The target is a HEAT repeat domain-containing protein from a Chloroflexota bacterium.

Target sequence: MASSEDKMIDFHISRLKDRQAEVLLRTIEELLKFGAKAERALPALEAVYKSATDPNVKEAAHRAGRTIFFASKNGNEGAV

Starting antibody Fv, numbered sequentially along each chain: VH: EVQLVESGGGLVQPGGSLRLSCAASGYTFTSYYMNWVRQAPGKGLEWVGWIDPNTGEPTYAADFKRRFTFSLDTSKSTAYLQMNSLRAEDTAVYYCAKDMYKLPILNVAFDVWGQGTLVTVSS VL: DIQLTQSPSSLSASVGDRVTITCSASQDIDFDLNWYQQKPGKAPKVLIYFVKNLQSGVPSRFSGSGSGTDFTLTISSLQPEDFATYYCQQTIGTPYTFGQGTKVEIK

Folding the sequences together gives this model.
Amino acid sequence: MASSEDKMIDFHISRLKDRQAEVLLRTIEELLKFGAKAERALPALEAVYKSATDPNVKEAAHRAGRTIFFASKNGNEGAV
Amino acid sequence: EVQLVESGGGLVQPGGSLRLSCAASGYTFTSYYMNWVRQAPGKGLEWVGWIDPNTGEPTYAADFKRRFTFSLDTSKSTAYLQMNSLRAEDTAVYYCAKDMYKLPILNVAFDVWGQGTLVTVSS
Amino acid sequence: DIQLTQSPSSLSASVGDRVTITCSASQDIDFDLNWYQQKPGKAPKVLIYFVKNLQSGVPSRFSGSGSGTDFTLTISSLQPEDFATYYCQQTIGTPYTFGQGTKVEIK
Repeated sequence: MASSEDKMIDFHISRLKDRQAEVLLRTIEELLKFGAKAERALPALEAVYKSATDPNVKEAAHRAGRTIFFASKNGNEGAV
Repeated sequence: EVQLVESGGGLVQPGGSLRLSCAASGYTFTSYYMNWVRQAPGKGLEWVGWIDPNTGEPTYAADFKRRFTFSLDTSKSTAYLQMNSLRAEDTAVYYCAKDMYKLPILNVAFDVWGQGTLVTVSS
Repeated sequence: DIQLTQSPSSLSASVGDRVTITCSASQDIDFDLNWYQQKPGKAPKVLIYFVKNLQSGVPSRFSGSGSGTDFTLTISSLQPEDFATYYCQQTIGTPYTFGQGTKVEIK
């Protein structure tokens, strides 16, 4: 059963398909708040990174993907 | 077990051409970006560029994109570096190096390098 | 292009010494800083990636720290196999760039 966090993460993942840079930047910021829990967003962040023409969006997706990935790799033992 | 082996280096005259090969084994070739890095004798490391082995799309450092071309043969798990209009300053050991993770947004470091192949450009 | 400046360019140290190498970036690179070790006649090998993550098989005497523009590689107790040249690398954006290298020699 999906938690409320999982539902919110899934909502933000769906918004990564938006074409407006401002929406993408805000969505990326929201995903970052979930830290390691947002690991399943990585394929969608990848798609944004590859397709974005706005350099700020491209950079934000790049940084967020790595931040989320390395948070999950180093564990979330102290998070909550 | 993951292995990268460069070949094709040698002595070439200024203005000449040379094609380097990077044969990959021990992993899924199309899943990881392939980088080319060079090192002039006694000097530091210089990134030449990369190629996405899934799409064939290259990215070059600015100094190289007019004279150097990346390509692939995925059936042989091999990347190529075609070098044209070679100059004395292109004398270097050329390495291929694999990105650590499958996702391009995780292109953070190069975890496997070949042994390098020496290109000498001299008249 | 992002310039990385390592300090010092070379150093001499004894086995057992604590060694510190710094890398300064010309602009903010967040955490996208890696360290490679290269021995004469060999390819580089990654020691540390994304500032502080040790590559598999790298001894725990190696550590990394920093963020933004200033980064440090530390060897807590230098061993004979650690005499090599060390390079930092940024991977926040293309073209990827390396520091000029720091040669660690036996005293």

All structures and binding outcomes here are computational predictions, based on a model's assessment of the interface rather than on measurement.

VL Phe50Ile + Thr91Gln is predicted to impair binding severely relative to the starting template. In that template, VL Phe50 lies against target Arg66 and Phe70, and VL Thr91 makes a backbone hydrogen bond with the same arginine. The variant cannot be placed reliably on the target, and neither substitution can be blamed alone.

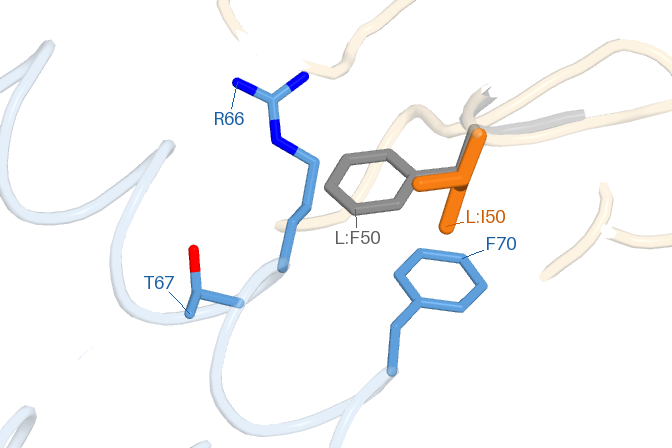
VL Phe50Ile overlaid on the template pose near target Arg66, Thr67 and Phe70, with the old side chain gray, the new one orange and target residues blue. Here and below, any dashes link polar atoms that lie close in one sampled model; the text follows the consensus of the predictions, so the two can differ.

VH Tyr101Gly + VL Asn53Ile is also predicted to impair binding greatly. Both original residues touch target Phe70, and the tyrosine also covers target Phe69. Glycine removes that aromatic packing, a plausible cost, but the paired change leaves no dependable complex to inspect.

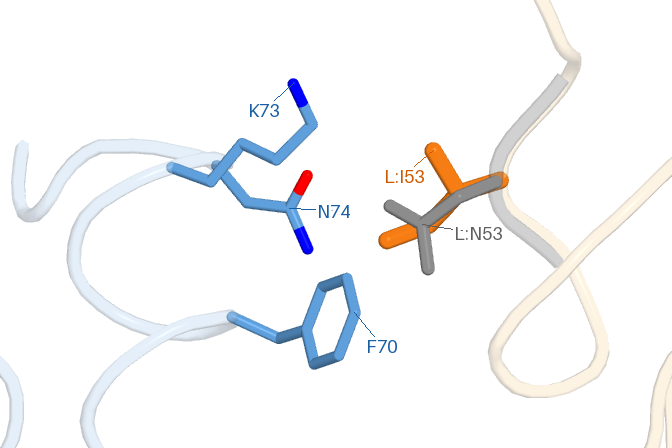
VL Asn53Ile overlaid on the template pose, with target Phe70, Lys73 and Asn74.

VL Asp30Glu is predicted to impair binding sharply. The CDR-L1 aspartate forms a salt bridge with target Arg63. Glutamate keeps the charge but adds a methylene, so its length may fit poorly, although the variant's uncertain placement prevents a firm explanation.

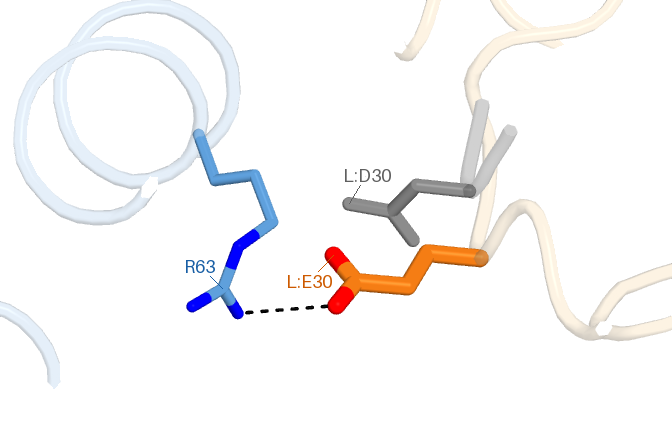
VL Asp30Glu beside target Arg63.

For VH Tyr101Ser + Ile105Val, the prediction is much impaired binding. VH Ile105 rests against target Leu45, Glu46 and Tyr49, and VH Tyr101 against target Phe69 and Phe70. Both substitutions remove hydrophobic surface from CDR-H3, which may explain why no convincing binding mode remains.

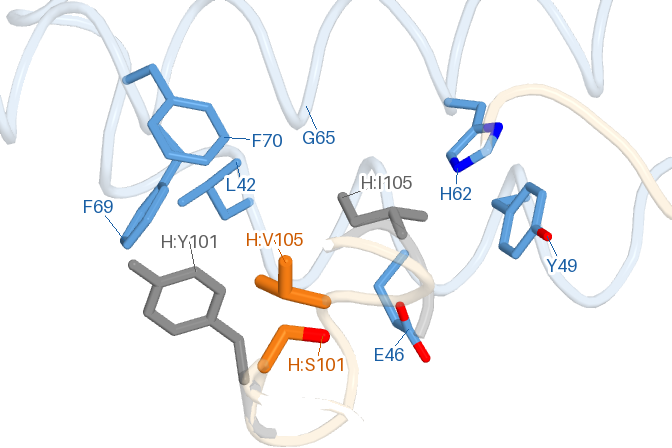
VH Tyr101Ser + Ile105Val overlaid on the template pose, with target residues including Glu46, Tyr49, Phe69 and Phe70.

VH Leu103Arg is predicted to impair binding strongly. The leucine contacts target Leu42 and Glu46. Arginine could in principle pair with the glutamate, but no reliable complex emerges, suggesting that nonpolar fit matters more here.

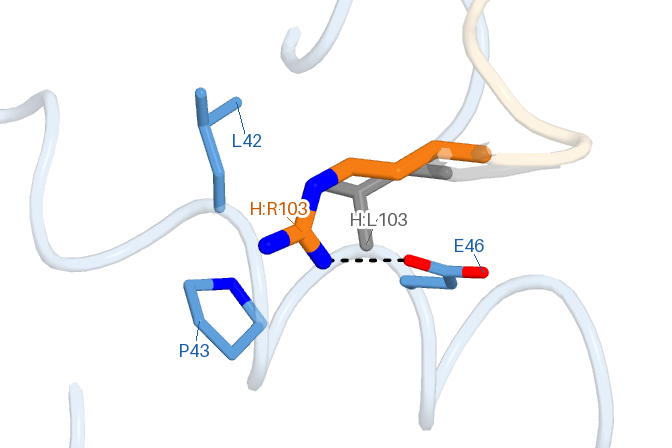
VH Leu103Arg with target Leu42, Pro43 and Glu46.

VH Leu103Ile is likewise predicted to impair binding severely. Isoleucine offers target Leu42 and Glu46 similar size and hydrophobicity, yet the binder's placement becomes uncertain. Branching nearer the backbone may disturb the fit. The starting design remains the template.

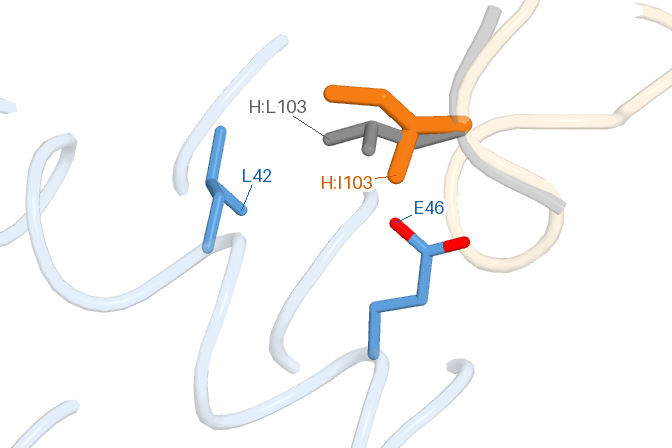
VH Leu103Ile with target Leu42 and Glu46.

VL Asn53Leu + Ile92Trp is predicted to improve binding and becomes the template. VL residue 53 shifts its contact from target Phe70 to Lys73. VL residue 92 loses a backbone hydrogen bond with target His62, and the tryptophan only grazes target Glu59, His62, Arg63 and Arg66. Meanwhile VL Phe31 settles against target Arg66, Thr67 and Phe70, as VH Tyr101 and Val108 give up some packing. The gain may reflect this rearrangement more than either new side chain's own contacts.

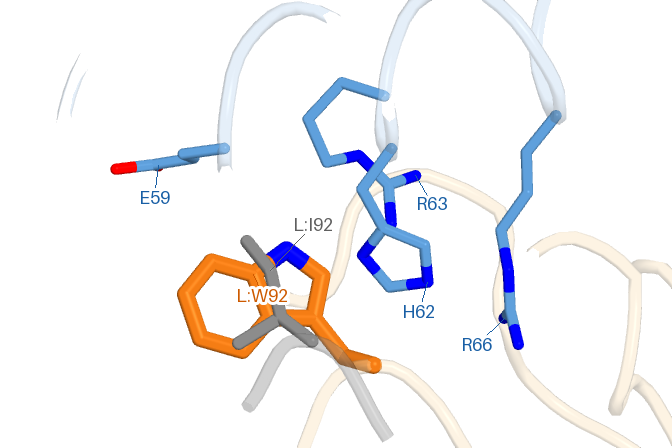
VL Ile92Trp with target Glu59, His62, Arg63 and Arg66.

VH Asp52Gln + Ile105Glu is predicted to impair binding greatly. In the template, VH Asp52 only brushes target Lys50, whereas VH Ile105 nestles among target Leu45, Glu46, Tyr49 and His62. A carboxylate in this partly nonpolar site, beside another acid, is probably unfavorable, though the variant has no trustworthy pose and the substitutions are not separated.

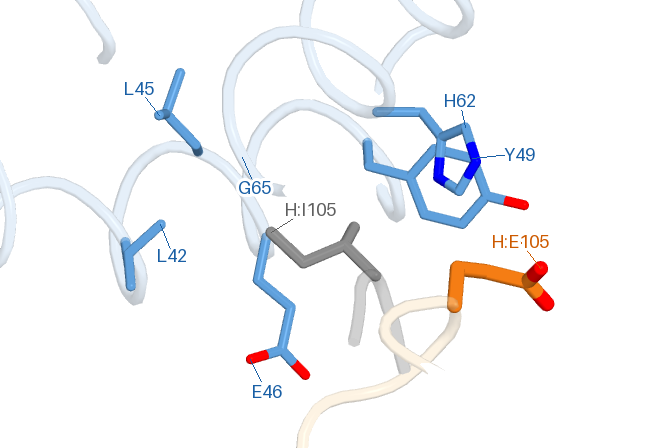
VH Ile105Glu with target residues including Leu45, Glu46, Tyr49 and His62.

VH Pro104Arg is predicted to improve binding greatly and is carried forward. The proline lies against target Glu46 and Lys50. Arginine retains the lysine contact, makes a backbone hydrogen bond with the glutamate, and both packs against and hydrogen-bonds to target Tyr49. Its long aliphatic stem and polar tip appear to suit this mixed surface, and removing the proline ring may free the backbone to bond.

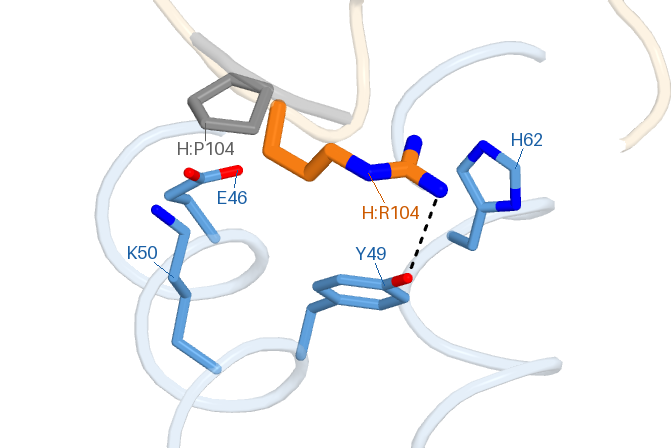
VH Pro104Arg with target Glu46, Tyr49, Lys50 and His62.

VL Asp32Asn + Phe50Leu is predicted to improve binding further, giving the next template. VL residue 32 exchanges salt bridges with target Arg63 and Arg66 for a hydrogen bond to the latter. VL Leu50 keeps contact with target Phe69 and Phe70 but leaves Arg66. Elsewhere, VH Arg104 gains a hydrogen bond to target His62 while approaching the like-charged Arg66, VH Val108 regains packing on that arginine, and VL Asp30 loses its salt bridge. These mixed changes do not clearly explain the gain.

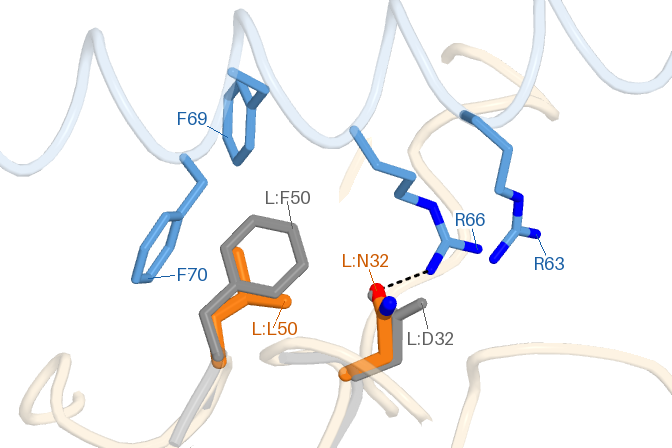
VL Asp32Asn + Phe50Leu with target Arg63, Arg66, Phe69 and Phe70.

VH Leu106Ala is predicted to impair binding. Alanine still touches target Phe69, and VH Val108 now joins it there, but a methyl group presumably covers the ring less fully than leucine does.

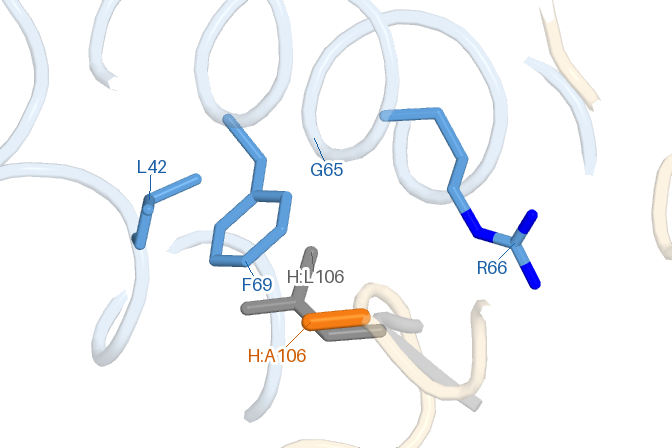
VH Leu106Ala with target Leu42, Gly65, Arg66 and Phe69.

With VH Leu103Ile + Asn107Phe, severely impaired binding is predicted. VH Ile103 keeps target Leu42 but loses Glu46, while VH Phe107 replaces a backbone hydrogen bond to target Arg66 with glancing contacts. VH Arg104 gains a salt bridge with target Glu46 but leaves Tyr49. Given its earlier result alone, the isoleucine probably contributes.

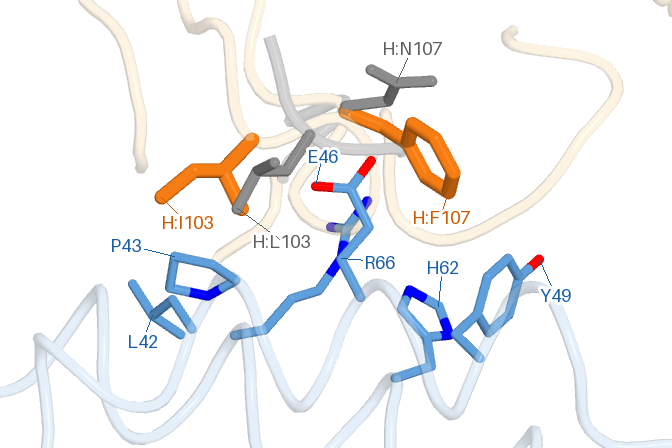
VH Leu103Ile + Asn107Phe with target residues including Leu42, Glu46, Tyr49 and Arg66.

VH Leu106Phe is predicted to impair binding strongly. The larger side chain loses target Phe69 and merely skims Arg66, and the hydrogen bond from VH Arg104 to target His62 disappears. Together with the alanine result, this suggests a site suited to a medium-sized aliphatic residue.

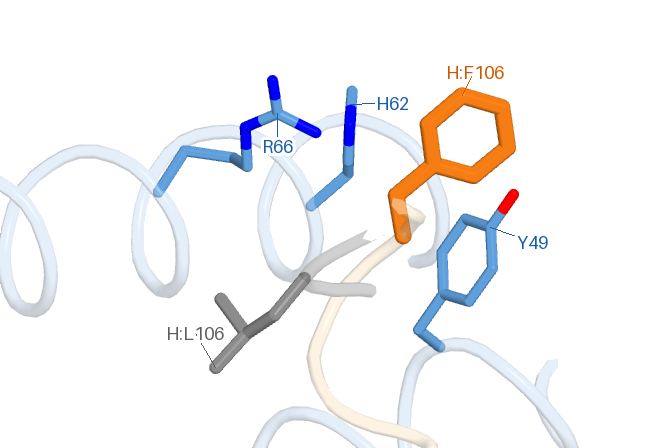
VH Leu106Phe, with the template overlaid on the variant pose, near target Tyr49, His62 and Arg66.

VH Arg104Ala + VL Phe31Leu is predicted to impair binding by a wide margin. VH Ala104 keeps the backbone bond to target Glu46 and packing on Tyr49, but cannot reproduce the side-chain hydrogen bonds to Tyr49 and His62. VL Leu31 holds target Phe70 while losing Arg66 and Thr67. Either loss could matter.

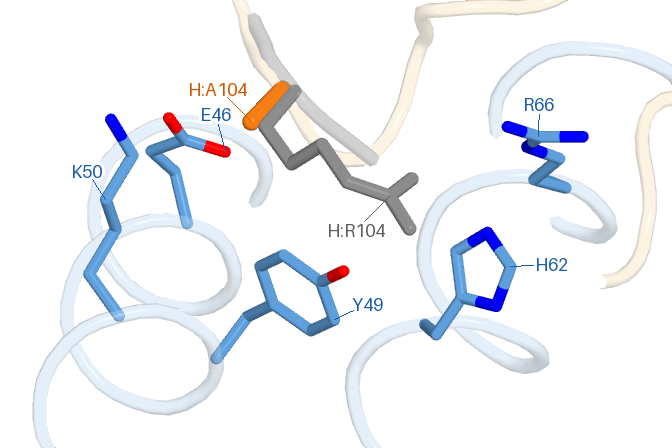
VH Arg104Ala with target Glu46, Tyr49, Lys50, His62 and Arg66.

A large impairment of binding is also predicted for VH Tyr33Ala + VL Phe31Val. Like leucine, VL Val31 reaches only target Phe70. VH Tyr33 has just a marginal contact with target Lys50, yet the variant also loses that lysine's salt bridge with VH Asp52 and its packing with VH Arg104. The tyrosine may therefore support neighboring binder residues.

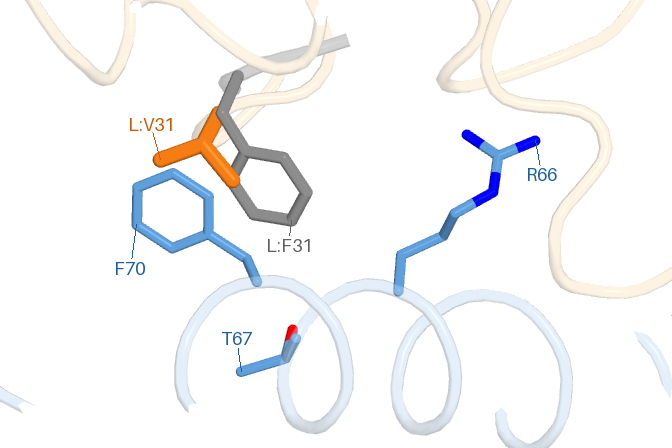
VL Phe31Val with target Arg66, Thr67 and Phe70.

VH Leu103Met + VL Tyr49Leu is predicted to impair binding. Methionine retains target Leu42 and Glu46 and adds Pro43, while VL residue 49 loses a faint contact with target Lys73. Target Lys50 again parts from VH Asp52 and Arg104, which may outweigh the added packing.

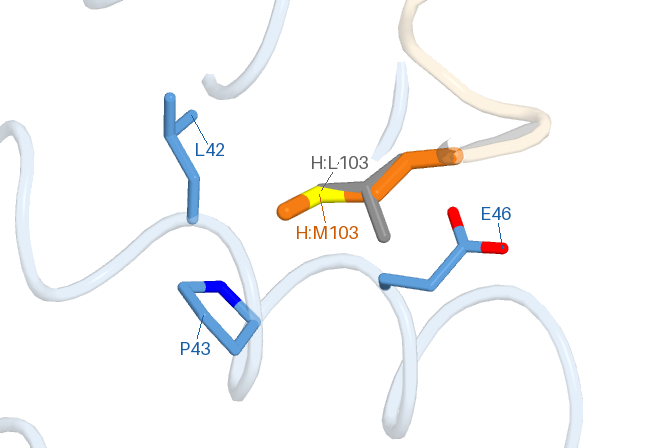
VH Leu103Met with target Leu42, Pro43 and Glu46.

VH Tyr33Phe + Arg104Phe is predicted to impair binding as well. VH Phe104 lies against target Tyr49 without arginine's side-chain hydrogen bonds. VH Phe33 makes no stable target contact, and the salt bridge from VH Asp52 to target Lys50 is lost. Aromatic packing seems not to compensate for these polar interactions.

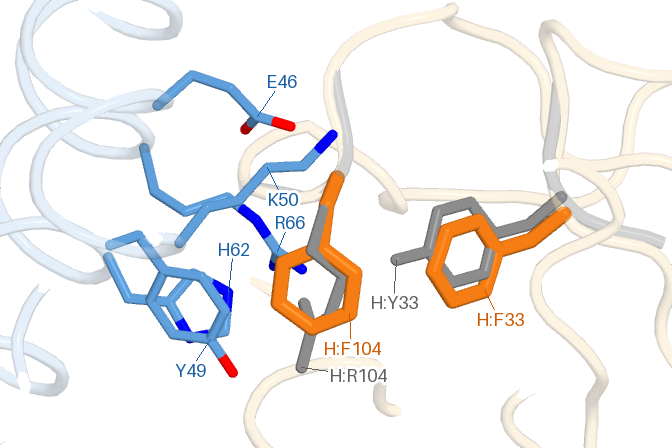
VH Tyr33Phe + Arg104Phe with target Glu46, Tyr49, Lys50, His62 and Arg66.

VH Leu106Lys + VL Trp92Tyr is predicted to impair binding severely. VL Tyr92 preserves the packing and backbone hydrogen bond that tryptophan makes with target Arg63 in this template. VH Lys106 brings a charge near target Leu42 and Phe69, and VH Arg104 loses its hydrogen bonds to target Tyr49 and His62. The lysine is the likelier cause, but is not tested alone.

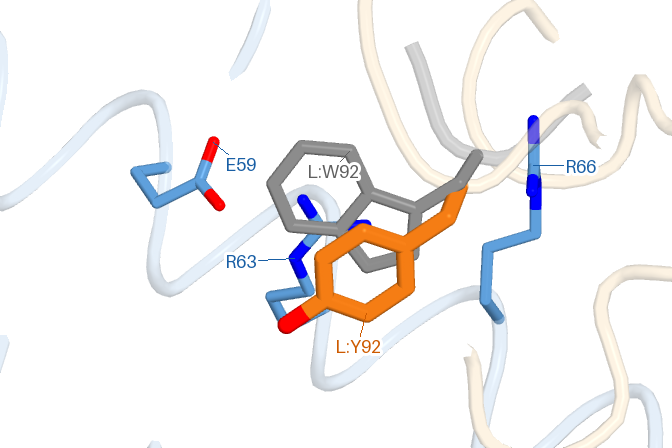
VL Trp92Tyr with target Glu59, Arg63 and Arg66.

The best design carries VH Pro104Arg and VL Asp32Asn + Phe50Leu + Asn53Leu + Ile92Trp. Its interface is modelled with confidence, and it is predicted to bind far better than the starting Fv.

Final sequence: VH: EVQLVESGGGLVQPGGSLRLSCAASGYTFTSYYMNWVRQAPGKGLEWVGWIDPNTGEPTYAADFKRRFTFSLDTSKSTAYLQMNSLRAEDTAVYYCAKDMYKLRILNVAFDVWGQGTLVTVSS VL: DIQLTQSPSSLSASVGDRVTITCSASQDIDFNLNWYQQKPGKAPKVLIYLVKLLQSGVPSRFSGSGSGTDFTLTISSLQPEDFATYYCQQTWGTPYTFGQGTKVEIK

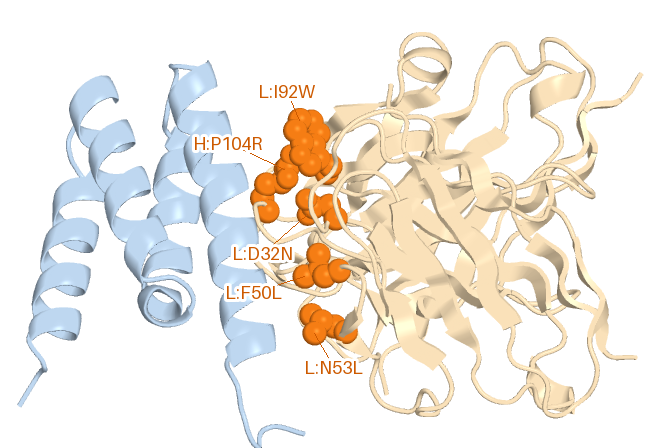
The final complex, with the target pale blue, the binder pale orange and side chains that differ from the start as orange spheres.

The predictions favor a binder that lays CDR-H3 along the target's helices with closely fitted aliphatic side chains: VH Leu103 on target Leu42 and Glu46, VH Ile105 among target Leu45, Glu46, Tyr49 and His62, and VH Leu106 on target Phe69, which VH Tyr101 also covers. Arginine at VH 104, the only gain traced to a single substitution, supplies hydrogen bonds to target Tyr49 and His62, while VH Asp52 pairs with target Lys50. In VL, they favor aromatic Phe31 across target Arg66, Thr67 and Phe70. They also favor, as pairs, neutral VL Asn32 at target Arg66 with VL Leu50 on target Phe69 and Phe70, and VL Leu53 at target Lys73 with VL Trp92 at target Arg63.

The predictions argue against arginine or isoleucine at VH 103, a much smaller or bulkier residue at VH 106, and lengthening VL Asp30. With less certainty, because the substitutions are paired, they disfavor charge at VH 105 or 106, replacing VH Arg104, and shrinking VH Tyr101 or VL Phe31. Shape and hydrogen-bond geometry appear to matter more on this surface than maximizing salt bridges.